# Reshaping a minibinder against a cyclodeaminase/cyclohydrolase domain

Our target was a cyclodeaminase/cyclohydrolase domain-containing protein from Eubacteriales, possibly a single domain of it.

Target sequence: MGYISVLENILDSVDVTVGGGSASAFSGAMAAGLIGMVARLSLNKDYGLEDRKYIELADELDTLNVELIKGMQDDACAYMMITKAYKLPKSTDEEKAIRREAIESAGVGGALAPLNNANLCKRVYEIGKILEGKSNTNAASDLNIGINLAKVGVDGCVQNIEANLPLIKNESILEKFKNDINNIELKMEEI

The site lay mostly on helices, where small and hydrophobic residues mingled with charged ones, and took in a few loop residues. A 64-residue minibinder met it with two helices.

Starting binder: SKKEKKKEEIEKYVPTFGMLFIEDLKELIEKLEKTDDPEDIEEIIEEIIHLIELFESFVDFLLN

Folding the sequences together gives this model.
Amino acid sequence: MGYISVLENILDSVDVTVGGGSASAFSGAMAAGLIGMVARLSLNKDYGLEDRKYIELADELDTLNVELIKGMQDDACAYMMITKAYKLPKSTDEEKAIRREAIESAGVGGALAPLNNANLCKRVYEIGKILEGKSNTNAASDLNIGINLAKVGVDGCVQNIEANLPLIKNESILEKFKNDINNIELKMEEI
Amino acid sequence: SKKEKKKEEIEKYVPTFGMLFIEDLKELIEKLEKTDDPEDIEEIIEEIIHLIELFESFVDFLLN
């Protein structure tokens, strides 16, 4: 499914197949675009950073934007694998056991997609905070909007990791996700 | 050992996730066989690429 199709499905309130995880990744992508624009509008003047730094940050945000657009699509793909797992046969004890294992594996994939997107959104947010007070003052509202969109992206992706954790029984894997969530949340507090 | 535990996780979860991956891939290949529209072909190939990348991320998560 191309990213435009994913976006159209987010906007369609009847569509139950694309939801908050993809929307959170897109929030991060929009943030990357706005914050990158602010960085480029800060060139050739003295806002507190060198031009080379603004270009470096804007180039990184362009990469993050592409990765978050990919992350929208990956989240939708991971959701479809969960729905496929639930549709597996369950008439025999062996079929039920296979189905339970498939649901857990799909749940791991379903939590991993938003985890990757959360880390991407976190980096977008971090760059926005670097530019705070050090960027074109005529674009201050765009920077604030971008920072808010990045934070929504992080928080939404974390909620989507957490929404998939009930599908996972393996305690070692659950602990890895919980540690990764905690690390993201601690970093967001430090920034 | 931590290495032995990771091997057990890989041996359990990679084939199971792979089963779901194969089913999705088969459906995408069937769609590809049924269409001649270049734009539809391109979209299906993009879906296959994202499916492969999701599986790669899954394996990387278990290895690390």

All the structures and binding outcomes here were computed, and none was measured. Each round edited the running best and was compared with it.

## The polar rim and the first helix

Round one changed E to N at position 46 and E to A at position 53. E46 had grazed the target's G2 and Q73, while E53 formed a salt bridge with its K70, close to the like-charged D74. The pair was predicted to be neutral and was dropped. N46 hydrogen-bonded to Q73, and A53 hardly reached K70.

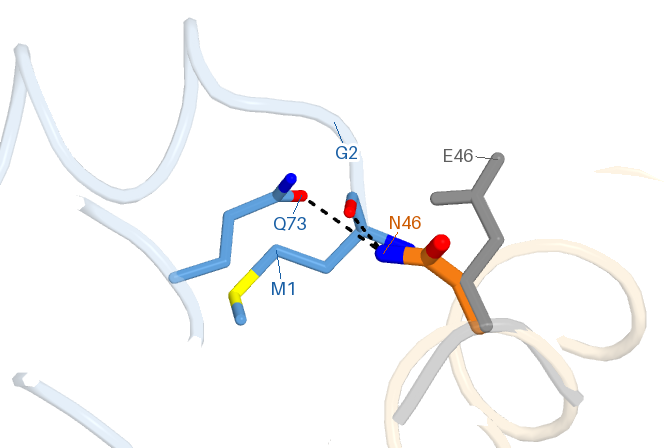
E to N at position 46 near the target's M1, G2 and Q73, with the old side chain gray, the new one orange and target residues blue. Only one of the repeated predictions is pictured each time, with dashes for its possible hydrogen bonds; the text counts only contacts that most of the models share.

Round two tried F to E at position 21 and S to V at position 57, where the old residues had only brushed the target's M81 and L112, respectively. The design ranked worse and was discarded. It could not be placed confidently on the target, leaving no contacts to explain why.

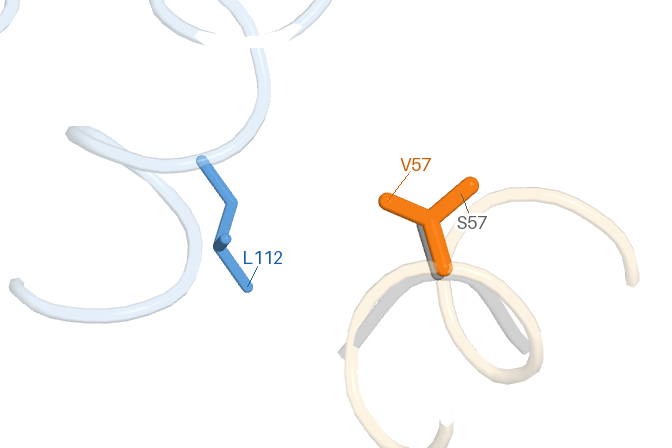
S to V at position 57, with the target's L112.

Round three made E to H at position 9 and Y to K at position 13. E9 had hydrogen-bonded to the target's S172, Y13 to its E104 and N170, and both lay against I173. This pair underperformed in silico and was set aside. Without a reliable model of the complex, neither edit could be singled out.

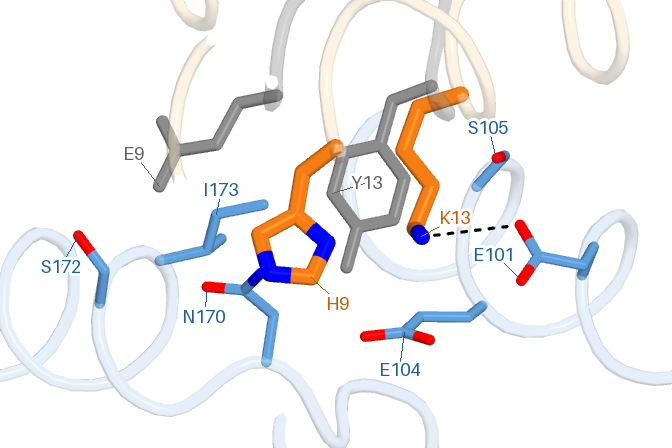
E to H at position 9 and Y to K at position 13, near the target's E104, N170, S172 and I173.

Round four was D to A at position 24, where aspartate had formed a salt bridge with the target's K84. It came out ahead in the prediction and became the running best. Alanine still touched K84, and the binder's L20 gained contact with M81. Perhaps this small, helix-favoring residue let its neighbor settle closer.

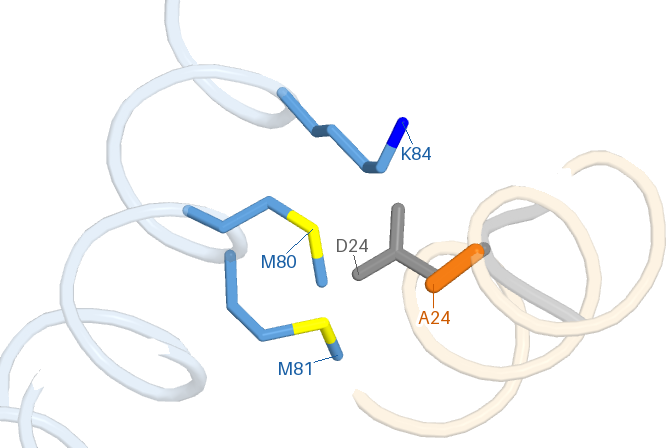
D to A at position 24, with the target's M80, M81 and K84.

Round five combined Y to L at position 13 with E to A at position 30. Y13 had hydrogen-bonded to the target's E104 and touched S105, N170 and I173; E30 had no lasting contact. The ranking held level, and neither edit was kept. L13 reached only E104 and S105, but the binder's I10 and L62 picked up I173, possibly compensating.

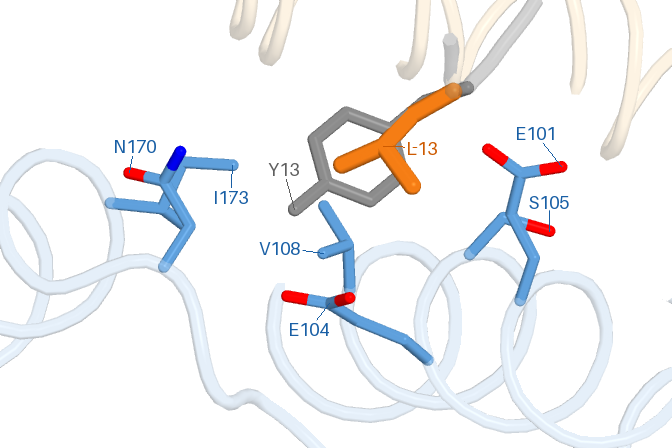
Y to L at position 13, near the target's E104, S105, N170 and I173.

## The central patch and its borders

Round six made L to F at position 54 and F to L at position 58. L54 had rested on the target's C77 and A78, and F58 on S105, V108 and G109. The result outperformed the running best in silico and replaced it. F54 now also reached D74, G109 and A113, while L58 kept only V108. Small target residues plausibly left room for a ring at 54, though the edits were not tested separately.

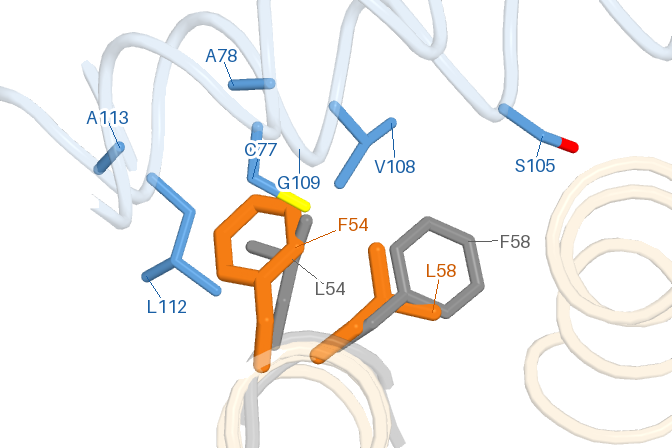
L to F at position 54 and F to L at position 58, facing the target's C77, A78, V108, G109 and A113.

Round seven was K to R at position 12, where lysine had just skimmed the target's E104. The prediction was essentially unchanged, so lysine stayed. Arginine made a salt bridge with E101, but exposed charge pairs compete with water, which may explain the lack of gain.

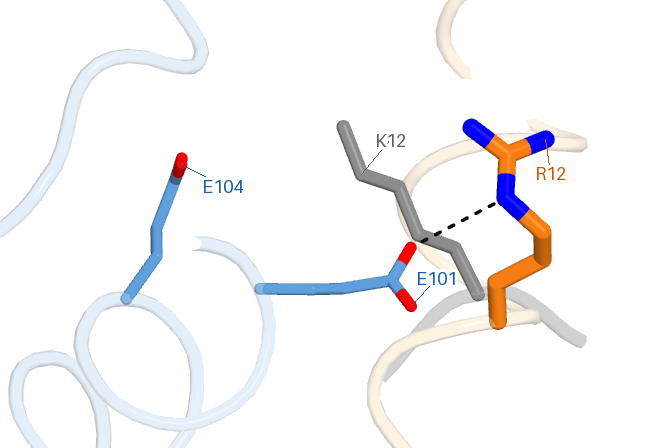
K to R at position 12, with the target's E101 and E104.

Round eight changed E to D at position 27, a salt-bridge partner of the target's K84. The edit was predicted to be neutral and was not adopted. Aspartate kept the bridge, so either length apparently served.

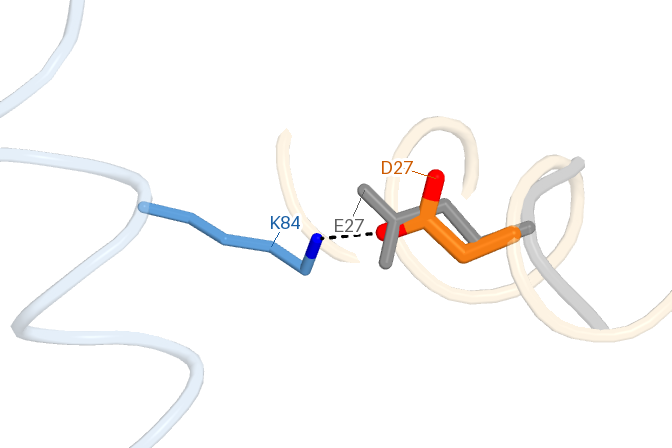
E to D at position 27, with the target's K84.

Round nine paired Y to L at position 13 with F to V at position 21. Y13 had contacted the target's E104, S105 and I173, and F21 had grazed M81. This design ranked better, and both edits were carried forward. L13 lay against E104 and S105, V21 remained marginal, and the binder's T16 shifted its hydrogen bond from S105 to E101. Since L13 had appeared in a neutral pair earlier, the gain might have reflected V21 or the changed background.

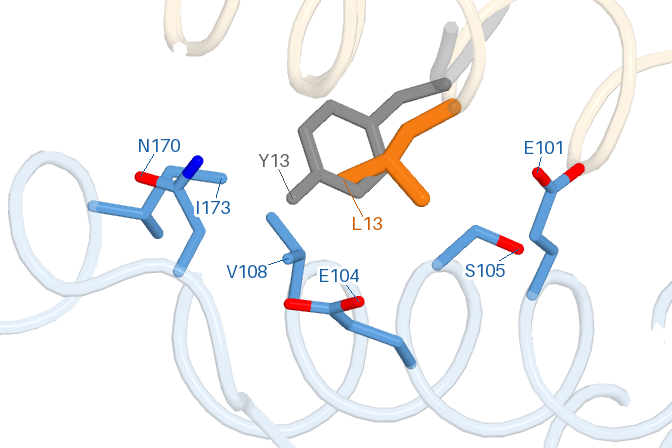
Y to L at position 13, beside the target's E101, E104, S105 and I173.

Round ten tried I to N at position 10 and T to S at position 16. I10 had touched the target's N170 and I173; T16 had hydrogen-bonded to E101 and touched A102. The pair ranked about even and was left behind. N10 retained I173 and S16 retained the E101 bond, perhaps preserving enough.

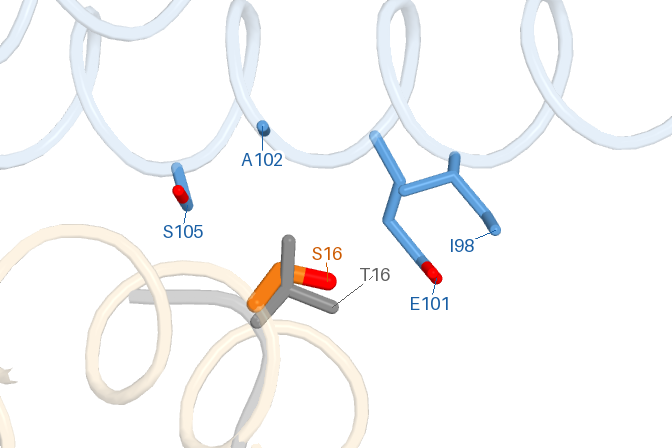
T to S at position 16, near the target's I98, E101, A102 and S105.

## The outer edges of both helices

Round eleven was K to Q at position 6, where lysine had barely met the target's N170 and E171. Predicted to be beneficial, it entered the running best. Q6 hydrogen-bonded to N170 and S172, and to the backbone of E171 and S172. An amide both donates and accepts hydrogen bonds, which probably suited this turn from loop into helix.

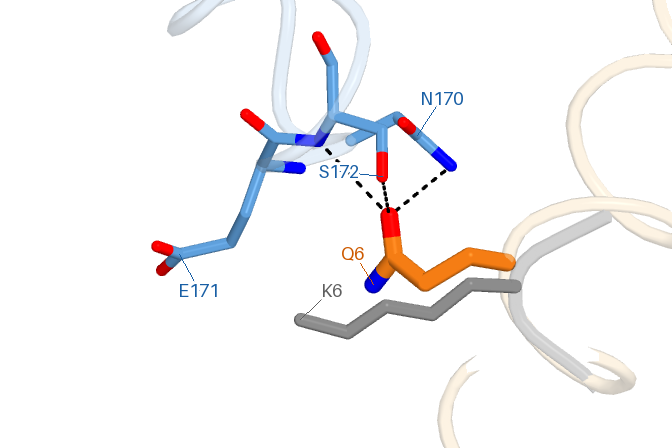
K to Q at position 6, with the target's N170, E171 and S172.

Round twelve made T to A at position 16 and H to Q at position 50. T16 had hydrogen-bonded to the target's E101, and H50 had leaned on K70 and Q73. Together they came out ahead in the prediction and were kept. A16 simply touched E101, Q50 hydrogen-bonded to Q73 and D74, and the backbone of the binder's F17 bonded to S105. Either the flexible amide or the helix-friendly alanine could have helped.

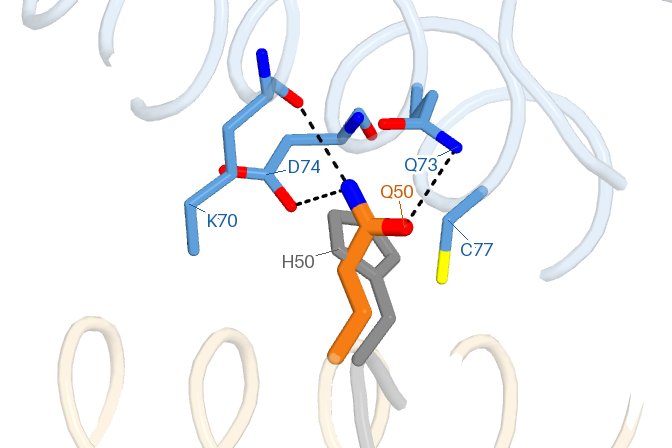
H to Q at position 50, with the target's K70, Q73, D74 and C77.

Round thirteen changed E to V at position 53, the salt-bridge partner of the target's K70. The ranking hardly moved, and glutamate stayed. Valine made no persistent contact, suggesting, as alanine had, that this bridge contributed little.

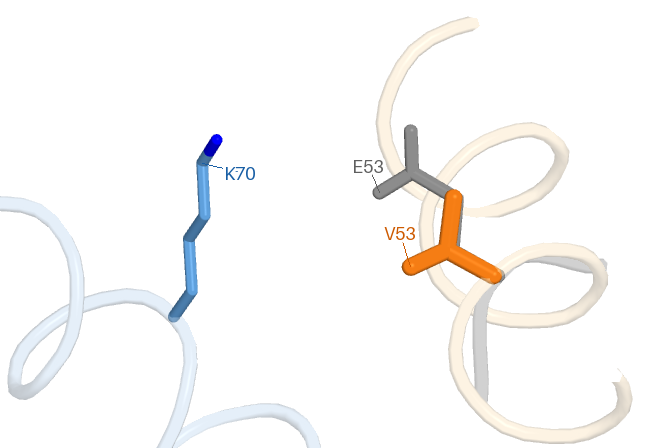
E to V at position 53, with the target's K70.

Round fourteen was E to L at position 9, where glutamate had hydrogen-bonded to the target's N170. The edit was predicted to be deleterious and was rejected. Leucine scarcely touched N170, and the binder's Q6 lost bonds to N170 and S172. Glutamate seemed to support this polar network, consistent with the earlier setback involving histidine here.

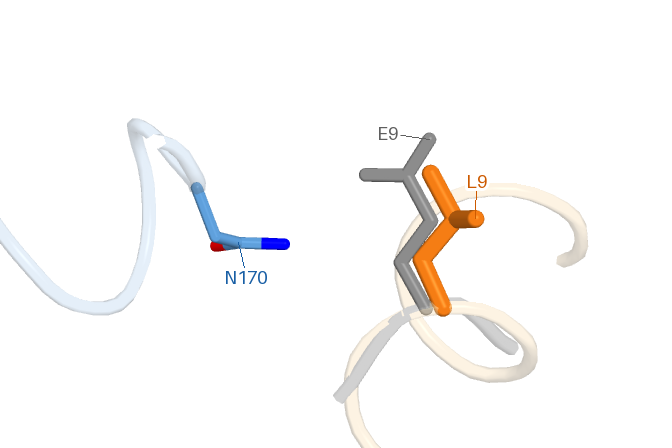
E to L at position 9, with the target's N170.

Round fifteen tried M to I at position 19, where methionine had nestled against the target's L88 and I98. It made no clear difference in silico, so methionine remained. Isoleucine only brushed both, implying that close packing here was dispensable.

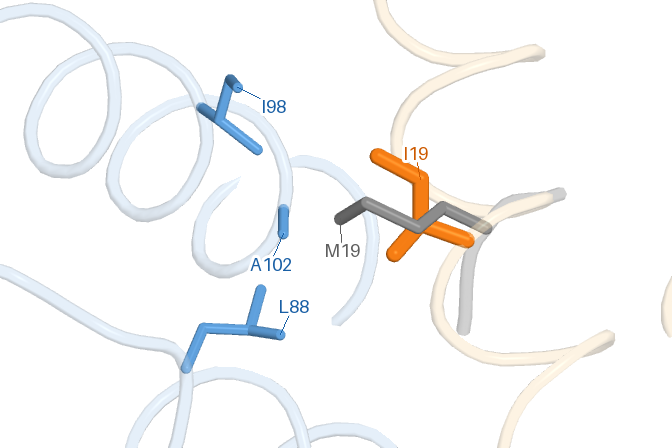
M to I at position 19, with the target's L88, I98 and A102.

Round sixteen combined M to E at position 19 with L to P at position 20. M19 had touched the target's L88 and I98, and L20 its M81, K84, A85 and A102. The design came out far behind in the prediction and was discarded. E19 kept only L88, P20 kept only K84 and A85, and the binder's F17 lost its backbone bond to S105. Proline likely distorted the helix, though a charge beside hydrophobic residues could also have hurt.

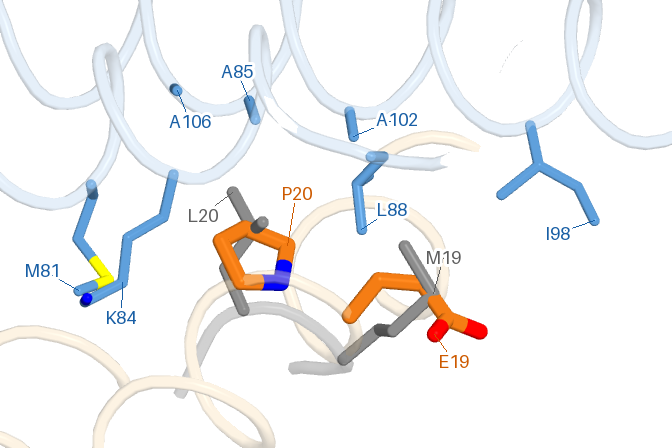
M to E at position 19 and L to P at position 20, near the target's M81, K84, A85, L88, I98 and A102.

## What this target wants

The overall best was the design from round twelve. It ranked far better than the start, with a confidently predicted interface.

Final binder: SKKEKQKEEIEKLVPAFGMLVIEALKELIEKLEKTDDPEDIEEIIEEIIQLIEFFESLVDFLLN

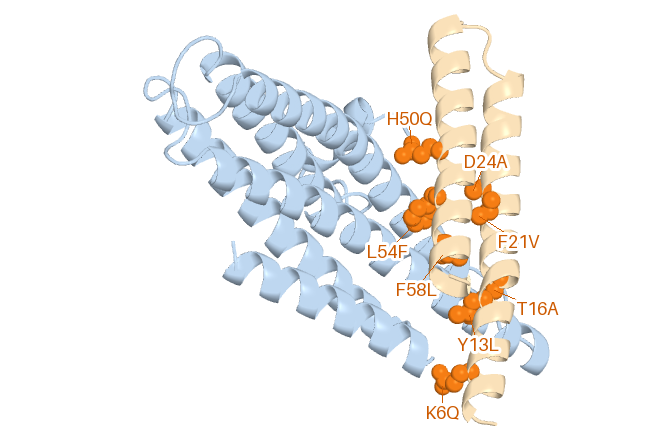
The whole final complex, with the target pale blue, the binder pale orange and side chains that differ from the start as orange spheres.

The predictions favored a hydrophobic center. The binder's F17, L20 and L51 gathered around the target's M81, and a ring at 54, paired with leucine at 58, covered A78, V108, G109 and A113. The binder's F61 and L62, never edited, extended this surface toward L112, I173 and F177. Along the first helix, the better-ranked designs carried alanine at 24 and, as parts of paired edits, leucine at 13, alanine at 16 and valine at 21.

At the edges, the predictions favored hydrogen-bonding side chains: glutamine at 6 and glutamate at 9 for the target's N170 to S172, and probably glutamine at 50 for Q73 and D74. Adding a salt bridge at 12 or removing one at 53 mattered little. They argued against a hydrophobic residue at 9 and, most strongly, against a charge at 19 combined with proline at 20.